# Fitting a helical minibinder to a peptide chain release factor domain

This site poses a problem of mixed chemistry: a binder must cover aromatic and aliphatic side chains spread over helices, strands and loops while accommodating the charges and backbone polar groups among them. The target is a prokaryotic-type class I peptide chain release factors domain-containing protein from Rhabditida.

Target sequence: MITTKQKLKDYVFLEIRNEDCEQKFISGWGPGGQKVNTAQNAVMLRHLPTGIVLKVHESRLLSKNVEIAFERMKFAVDRHFNGDYCYEEQFKRMEKERETRNKLKRQKHREMKQQLQSEDATDTVLKS

The binder has 64 residues and meets the target with two helices and their connecting loop.

Starting design: SELDEAFAAFNRRIEDARRTYEEDARNGSPDLTADEARAYGDAVVSALKKNRALFKRLYLESQQ

Folding the sequences together gives this model.
Amino acid sequence: MITTKQKLKDYVFLEIRNEDCEQKFISGWGPGGQKVNTAQNAVMLRHLPTGIVLKVHESRLLSKNVEIAFERMKFAVDRHFNGDYCYEEQFKRMEKERETRNKLKRQKHREMKQQLQSEDATDTVLKS
Amino acid sequence: SELDEAFAAFNRRIEDARRTYEEDARNGSPDLTADEARAYGDAVVSALKKNRALFKRLYLESQQ
Repeated sequence: MITTKQKLKDYVFLEIRNEDCEQKFISGWGPGGQKVNTAQNAVMLRHLPTGIVLKVHESRLLSKNVEIAFERMKFAVDRHFNGDYCYEEQFKRMEKERETRNKLKRQKHREMKQQLQSEDATDTVLKS
Repeated sequence: SELDEAFAAFNRRIEDARRTYEEDARNGSPDLTADEARAYGDAVVSALKKNRALFKRLYLESQQ
């Protein structure tokens, strides 16, 4: 069985290169404007060709936040250009279609069992 | 038809990508040179064409 990810294995994302982006490392702030810590481990990433800006502060590790920022930018740029046909929307559509087919298959199987049970009951009466 | 609409949408996305490239260069984005903007636009068009072909193949396969 081919999964949705395998069906989309040839999908082409635009590469998000470092030279296409401006990165800034910033500190997190708590309520009241005081710095929560002195480490600059939050990332602001701006994609220059599209103007898309992301801010990521989900990990204590700067390297992890940078990795997350570039991954999210890849999907954001993809959506910017491809809209309803971007990877995420294609993935959602194919998953919905697979779920619908599975529900129909289970329904047809259930209906077939009910029909066979009714036919068996009819055959039993005729044989008896 | 849904397939015809998908192809029309991809064609519009190709045209929009070229327009976006031209607007970014014309609006004087100081962060990219004209050559860099053109190369980016070409990469966008290439990716859109490949994905249009993939989408068409997957759509036709789903009709079996």

All structures and changes in binding here are computed, and none has been confirmed by measurement. Each variant is made from, and compared with, the best design so far, called the template.

## 1. L54W

L54, on the binder's second helix, rests against target D10 and Y11. The binder bearing L54W is predicted to fall far short of the template. The variant cannot be placed reliably on the target, so a poor fit of the bulky indole against this loop is only an inference. L54 stays.

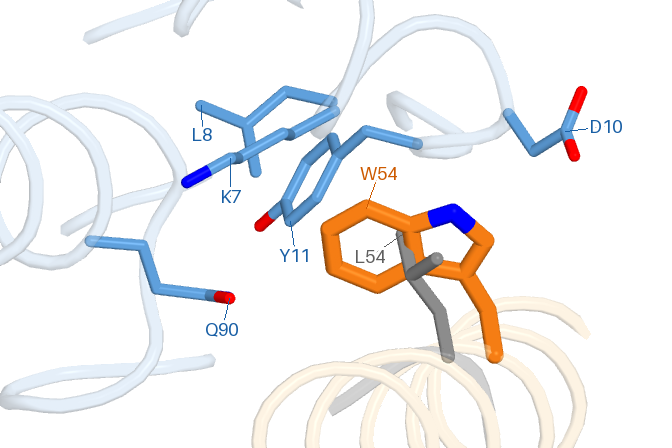
L54W near target K7, L8, D10, Y11 and Q90, with the old side chain gray, the new one orange and target residues blue. Here and below, any dashes link polar atoms that lie close in one sampled model; some don't hold up in repeat predictions, and the text doesn't count them.

## 2. F10T/A17M

On the first helix, F10 contacts target Y85, and A17 contacts target F81. Carrying F10T/A17M, the binder is predicted to bind far better than the template.

T10 touches target F81 and hydrogen-bonds to its backbone, while M17 reaches target P49 and F81. Binder L3 also gains target Y85, and binder I14 gains target F81. Removing the phenyl ring may let the helix settle more comfortably, though this pair alone cannot separate the mutations. Both are carried forward.

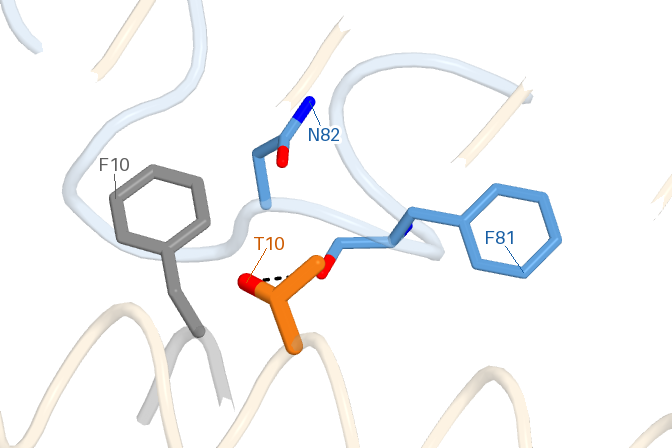
F10T near target F81 and N82, with the old binder laid onto the new pose.

## 3. N51V

N51, on the second helix, lies against target Y11 and V12 and hydrogen-bonds to the V12 backbone. The computed effect of N51V on binding is strongly unfavorable. No dependable pose emerges. Valine's side chain cannot hydrogen-bond, so it plausibly leaves that backbone without a partner. The template keeps N51.

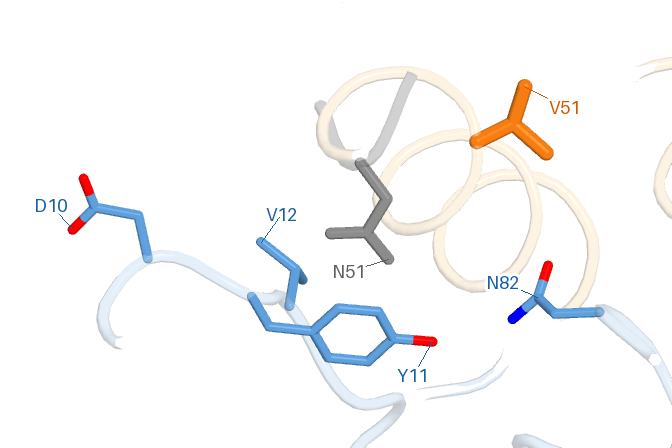
N51V near target D10, Y11, V12 and N82, with the variant laid onto the earlier design's pose.

## 4. M17L/F55I

Binder M17 touches target P49 and F81, while F55, on the second helix, meets target Y11, Y85 and Q90. The binder bearing M17L/F55I underperforms the template in the prediction.

L17 only grazes target P49, and I55 keeps target Y85 and Q90 but loses Y11. Binder L58 gains target M94, while the salt bridge from binder R57 to target D10 disappears. Reduced reach at either position could be responsible, and neither mutation is kept.

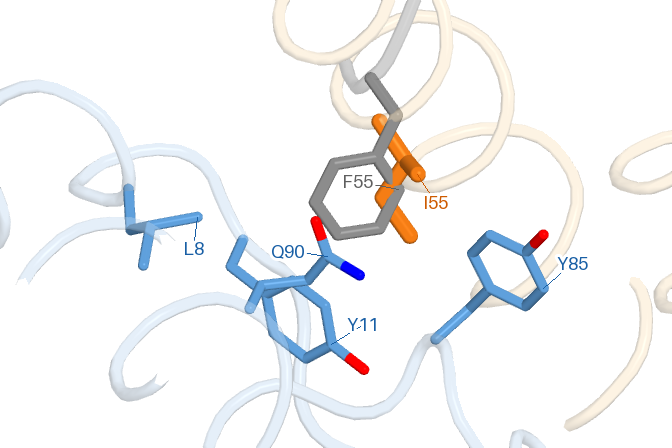
F55I near target L8, Y11, Y85 and Q90.

## 5. T20K

T20 sits on the first helix without any persistent target contact. With T20K, the binder is expected to bind better than the template. Lysine makes no lasting contact either, so the contacts do not explain the gain. K20 joins the template.

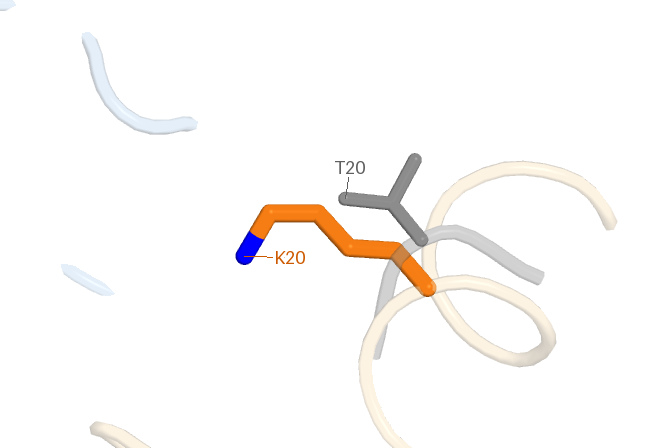
T20K, with no target residue close enough to be drawn.

## 6. M17A

In the current template, binder M17 touches target P49, and M17A restores the starting residue. The modelled effect on binding is favorable.

A17 has no regular partner, but binder Y21 now hydrogen-bonds to the target P49 backbone and contacts F81, and binder R13 meets target N82. Binder L3 and T10 lose their contacts with target Y85 and F81, respectively. The small alanine may make room for Y21, one helical turn away. This also suggests that F10T drove the gain in variant 2, although the background now includes K20. A17 is carried forward.

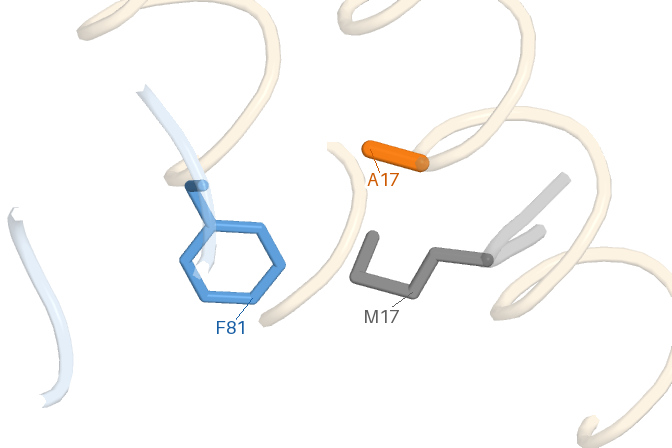
M17A near target F81, with the old binder laid onto the new pose.

## 7. K20T/F55W

Binder K20 now just brushes target P49, and binder F55 lies against target Y85. The binder bearing K20T/F55W is predicted to perform like the template.

T20 has no stable contact, while W55 touches target Y85 and Q90. Binder E2 gains a salt bridge to target R93, and binder T10 meets target Y85. These additions might offset the loss of lysine, but tryptophan is not tested alone. The template stands.

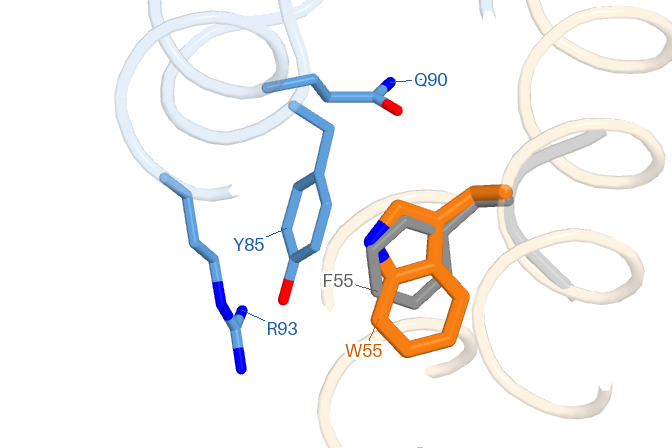
F55W near target Y85, Q90 and R93.

## 8. Y40F/V44A

On the second helix, Y40 covers target H47, P49 and F81, and V44 touches target L14 and F81. Carrying Y40F/V44A, the binder is computed to bind about as well as the template.

The pose shifts, with F40 meeting target L14, P49 and F81, and A44 retaining L14. Binder Y21 loses its hydrogen bond and its contact with target F81, and binder R13 leaves target N82, while binder L3 and T10 recover their earlier contacts. One arrangement seems to substitute for another. Neither mutation is kept.

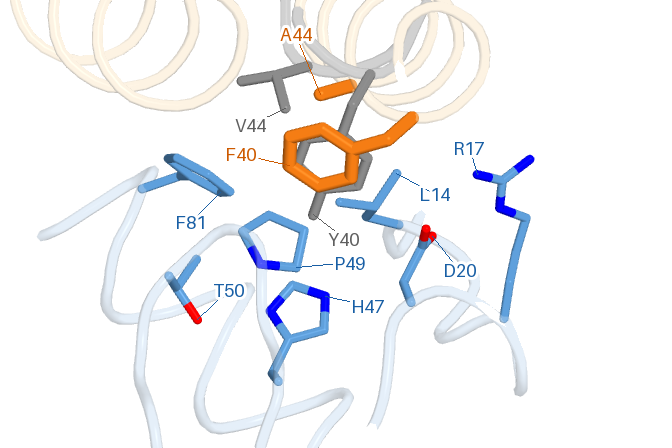
Y40F/V44A near target L14, H47, P49, T50 and F81.

## 9. Y21M/L58W

Binder Y21 hydrogen-bonds to the target P49 backbone and touches P49 and F81. L58, late in the second helix, contacts target K7 and M94. For predicted binding, Y21M/L58W is strongly unfavorable.

M21 loses the hydrogen bond and scarcely reaches target P49, W58 moves to target Q90 and R93, and binder R13 gains target F81. Either the missing tyrosine or the displaced packing at position 58 could account for the drop. Both mutations are discarded.

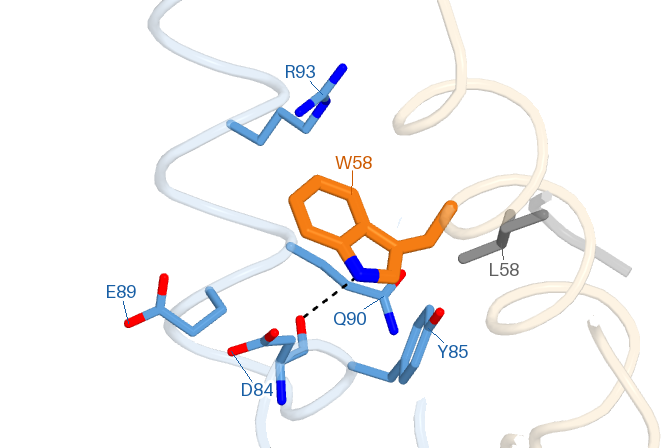
L58W near target Y85, E89, Q90 and R93, with the old binder laid onto the new pose.

## 10. D31G

D31, in the binder's loop, forms a salt bridge with target R46 and touches target L48. The binder bearing D31G performs like the template in the prediction. Glycine loses the bridge and only skims target L48. The ion pair probably contributes little, as is common where water competes for the charges. D31 remains.

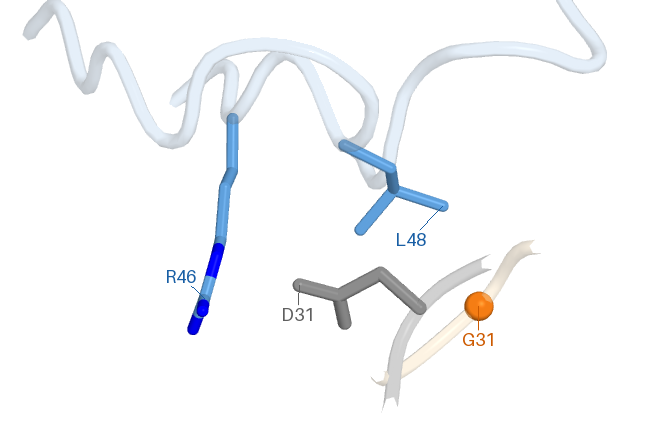
D31G near target R46 and L48.

## 11. L58M

Binder L58 sits against target K7 and M94. With L58M, predicted binding is much like the template's. M58 keeps target M94 and exchanges K7 for L8, while binder F55 gains target Y11 and Q90. A flexible chain of similar size appears to serve equally well, and the template is unchanged.

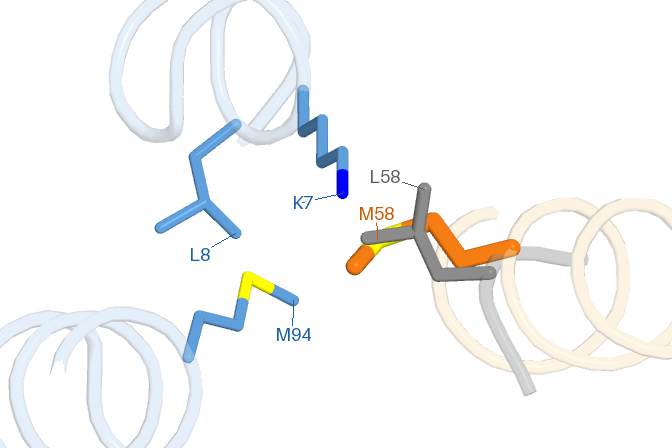
L58M near target K7, L8 and M94.

## 12. D31W

D31W puts a large aromatic in place of the loop aspartate that pairs with target R46 and touches target L48. It has no appreciable effect on computed binding. W31 contacts target L48 without the salt bridge, again suggesting that the charge is dispensable. The mutation is not adopted.

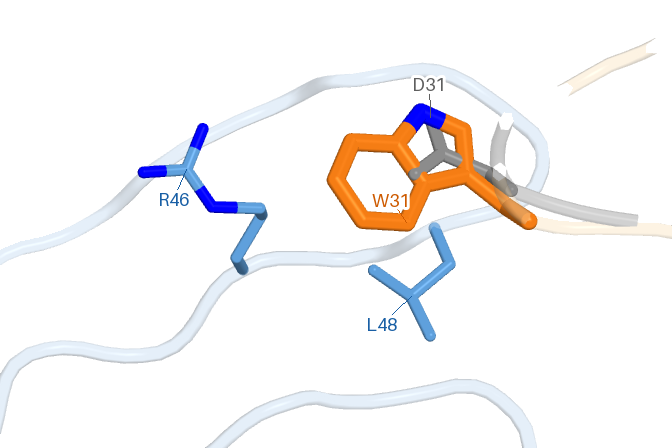
D31W near target R46 and L48.

## 13. K20I

Binder K20 makes only glancing contact with target P49. The binder bearing K20I is expected to match the template. I20 finds no steady partner, so the earlier advantage over threonine seems not to require a positive charge and remains unexplained. K20 stays.

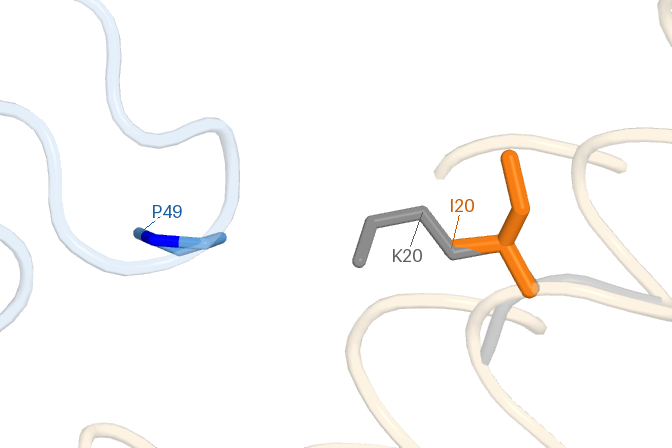
K20I near target P49.

## 14. L48Q/R57H

On the binder's second helix, L48 contacts target F81 and N82, and R57 forms a salt bridge with target D10. Carrying L48Q/R57H, the binder is predicted to bind far worse than the template.

The pose shifts, Q48 touches target Y11 and V12 and hydrogen-bonds to N82, and H57 holds no contact. Binder Y21 loses its hydrogen bond and target F81, and binder R13 loses target N82. A polar amide in a hydrophobic patch, the broken salt bridge, or both may be at fault. Neither mutation is kept.

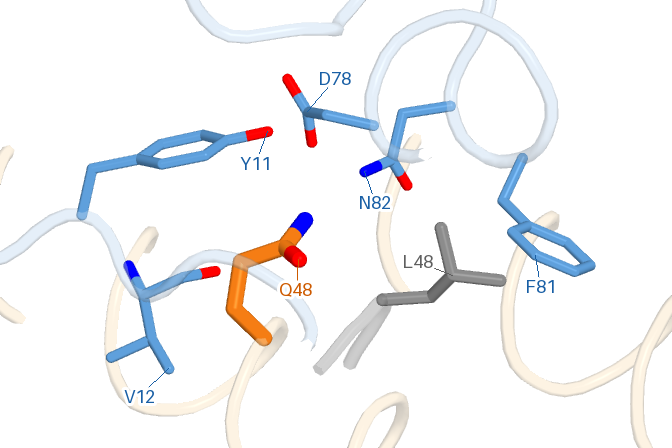
L48Q near target Y11, V12, D78, F81 and N82.

## 15. L58Q

L58Q places a polar side chain where the binder's leucine meets target K7 and M94. The predicted effect on binding is neutral. Q58 keeps both contacts and adds a hydrogen bond to the target K7 backbone, which may just repay the cost of desolvating the amide. L58 remains.

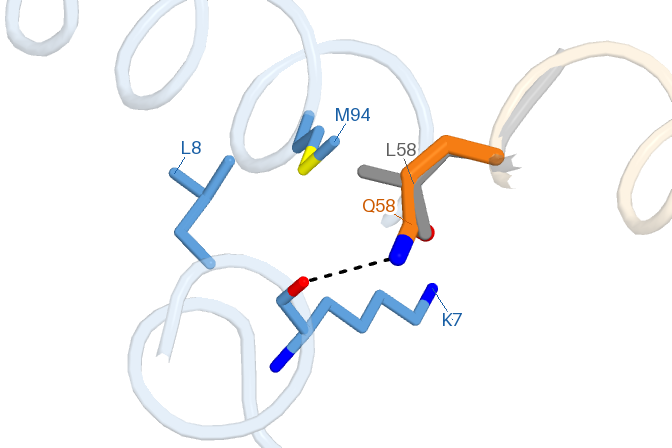
L58Q near target K7, L8 and M94.

## 16. K20Q/Y21R

Binder K20 brushes target P49, while its neighbour Y21 lies against target P49 and F81 and hydrogen-bonds to the P49 backbone. The binder bearing K20Q/Y21R is predicted to underperform the template by a wide margin.

Neither new side chain holds a contact. Binder R13 loses its hydrogen bond to the target H80 backbone and binder L58 leaves target M94, although binder F55 gains target Y11 and Q90. Since position 20 hardly engages the target, losing tyrosine is the likelier cause, but it is not isolated. The template stands.

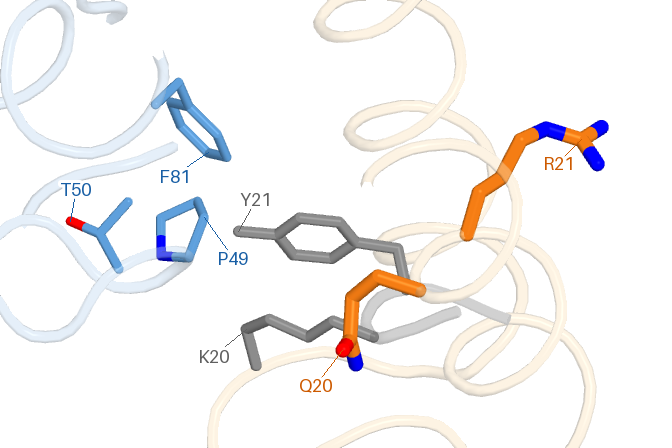
K20Q/Y21R near target P49, T50 and F81.

## What the target wants

The best design overall is variant 6, which differs from the start by F10T/T20K and is predicted to bind far better, with a confidently modelled interface.

Final design: SELDEAFAATNRRIEDARRKYEEDARNGSPDLTADEARAYGDAVVSALKKNRALFKRLYLESQQ

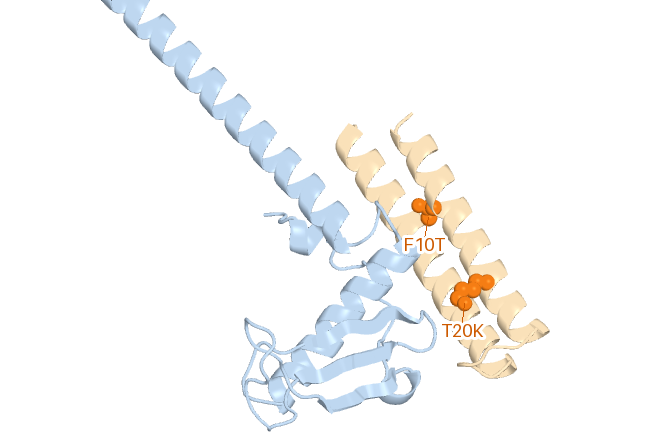
The whole final complex, with the target pale blue, the binder pale orange and side chains that differ from the start as orange spheres.

The predictions favor hydrophobic cover for target L14, P49 and F81, supplied by binder Y21, Y40, V44 and L48, with Y40F/V44A tolerated as a pair. They also favor side chains that hydrogen-bond to the target's backbone: asparagine at binder position 51 for V12, and probably tyrosine at 21 for P49. On the first helix, they prefer alanine to methionine at 17, lysine or isoleucine to threonine at 20, and apparently threonine to phenylalanine at 10. On the second, L54 and F55 suit the surface around target Y11 and Y85.

Binder position 31 accepts glycine or tryptophan, and 58 accepts methionine or glutamine, without predicted gain. The clearest mutations to avoid are L54W and N51V. Replacing binder Y21, L48 or R57, or introducing F55I or L58W, also looks risky, though that evidence comes only from paired mutations.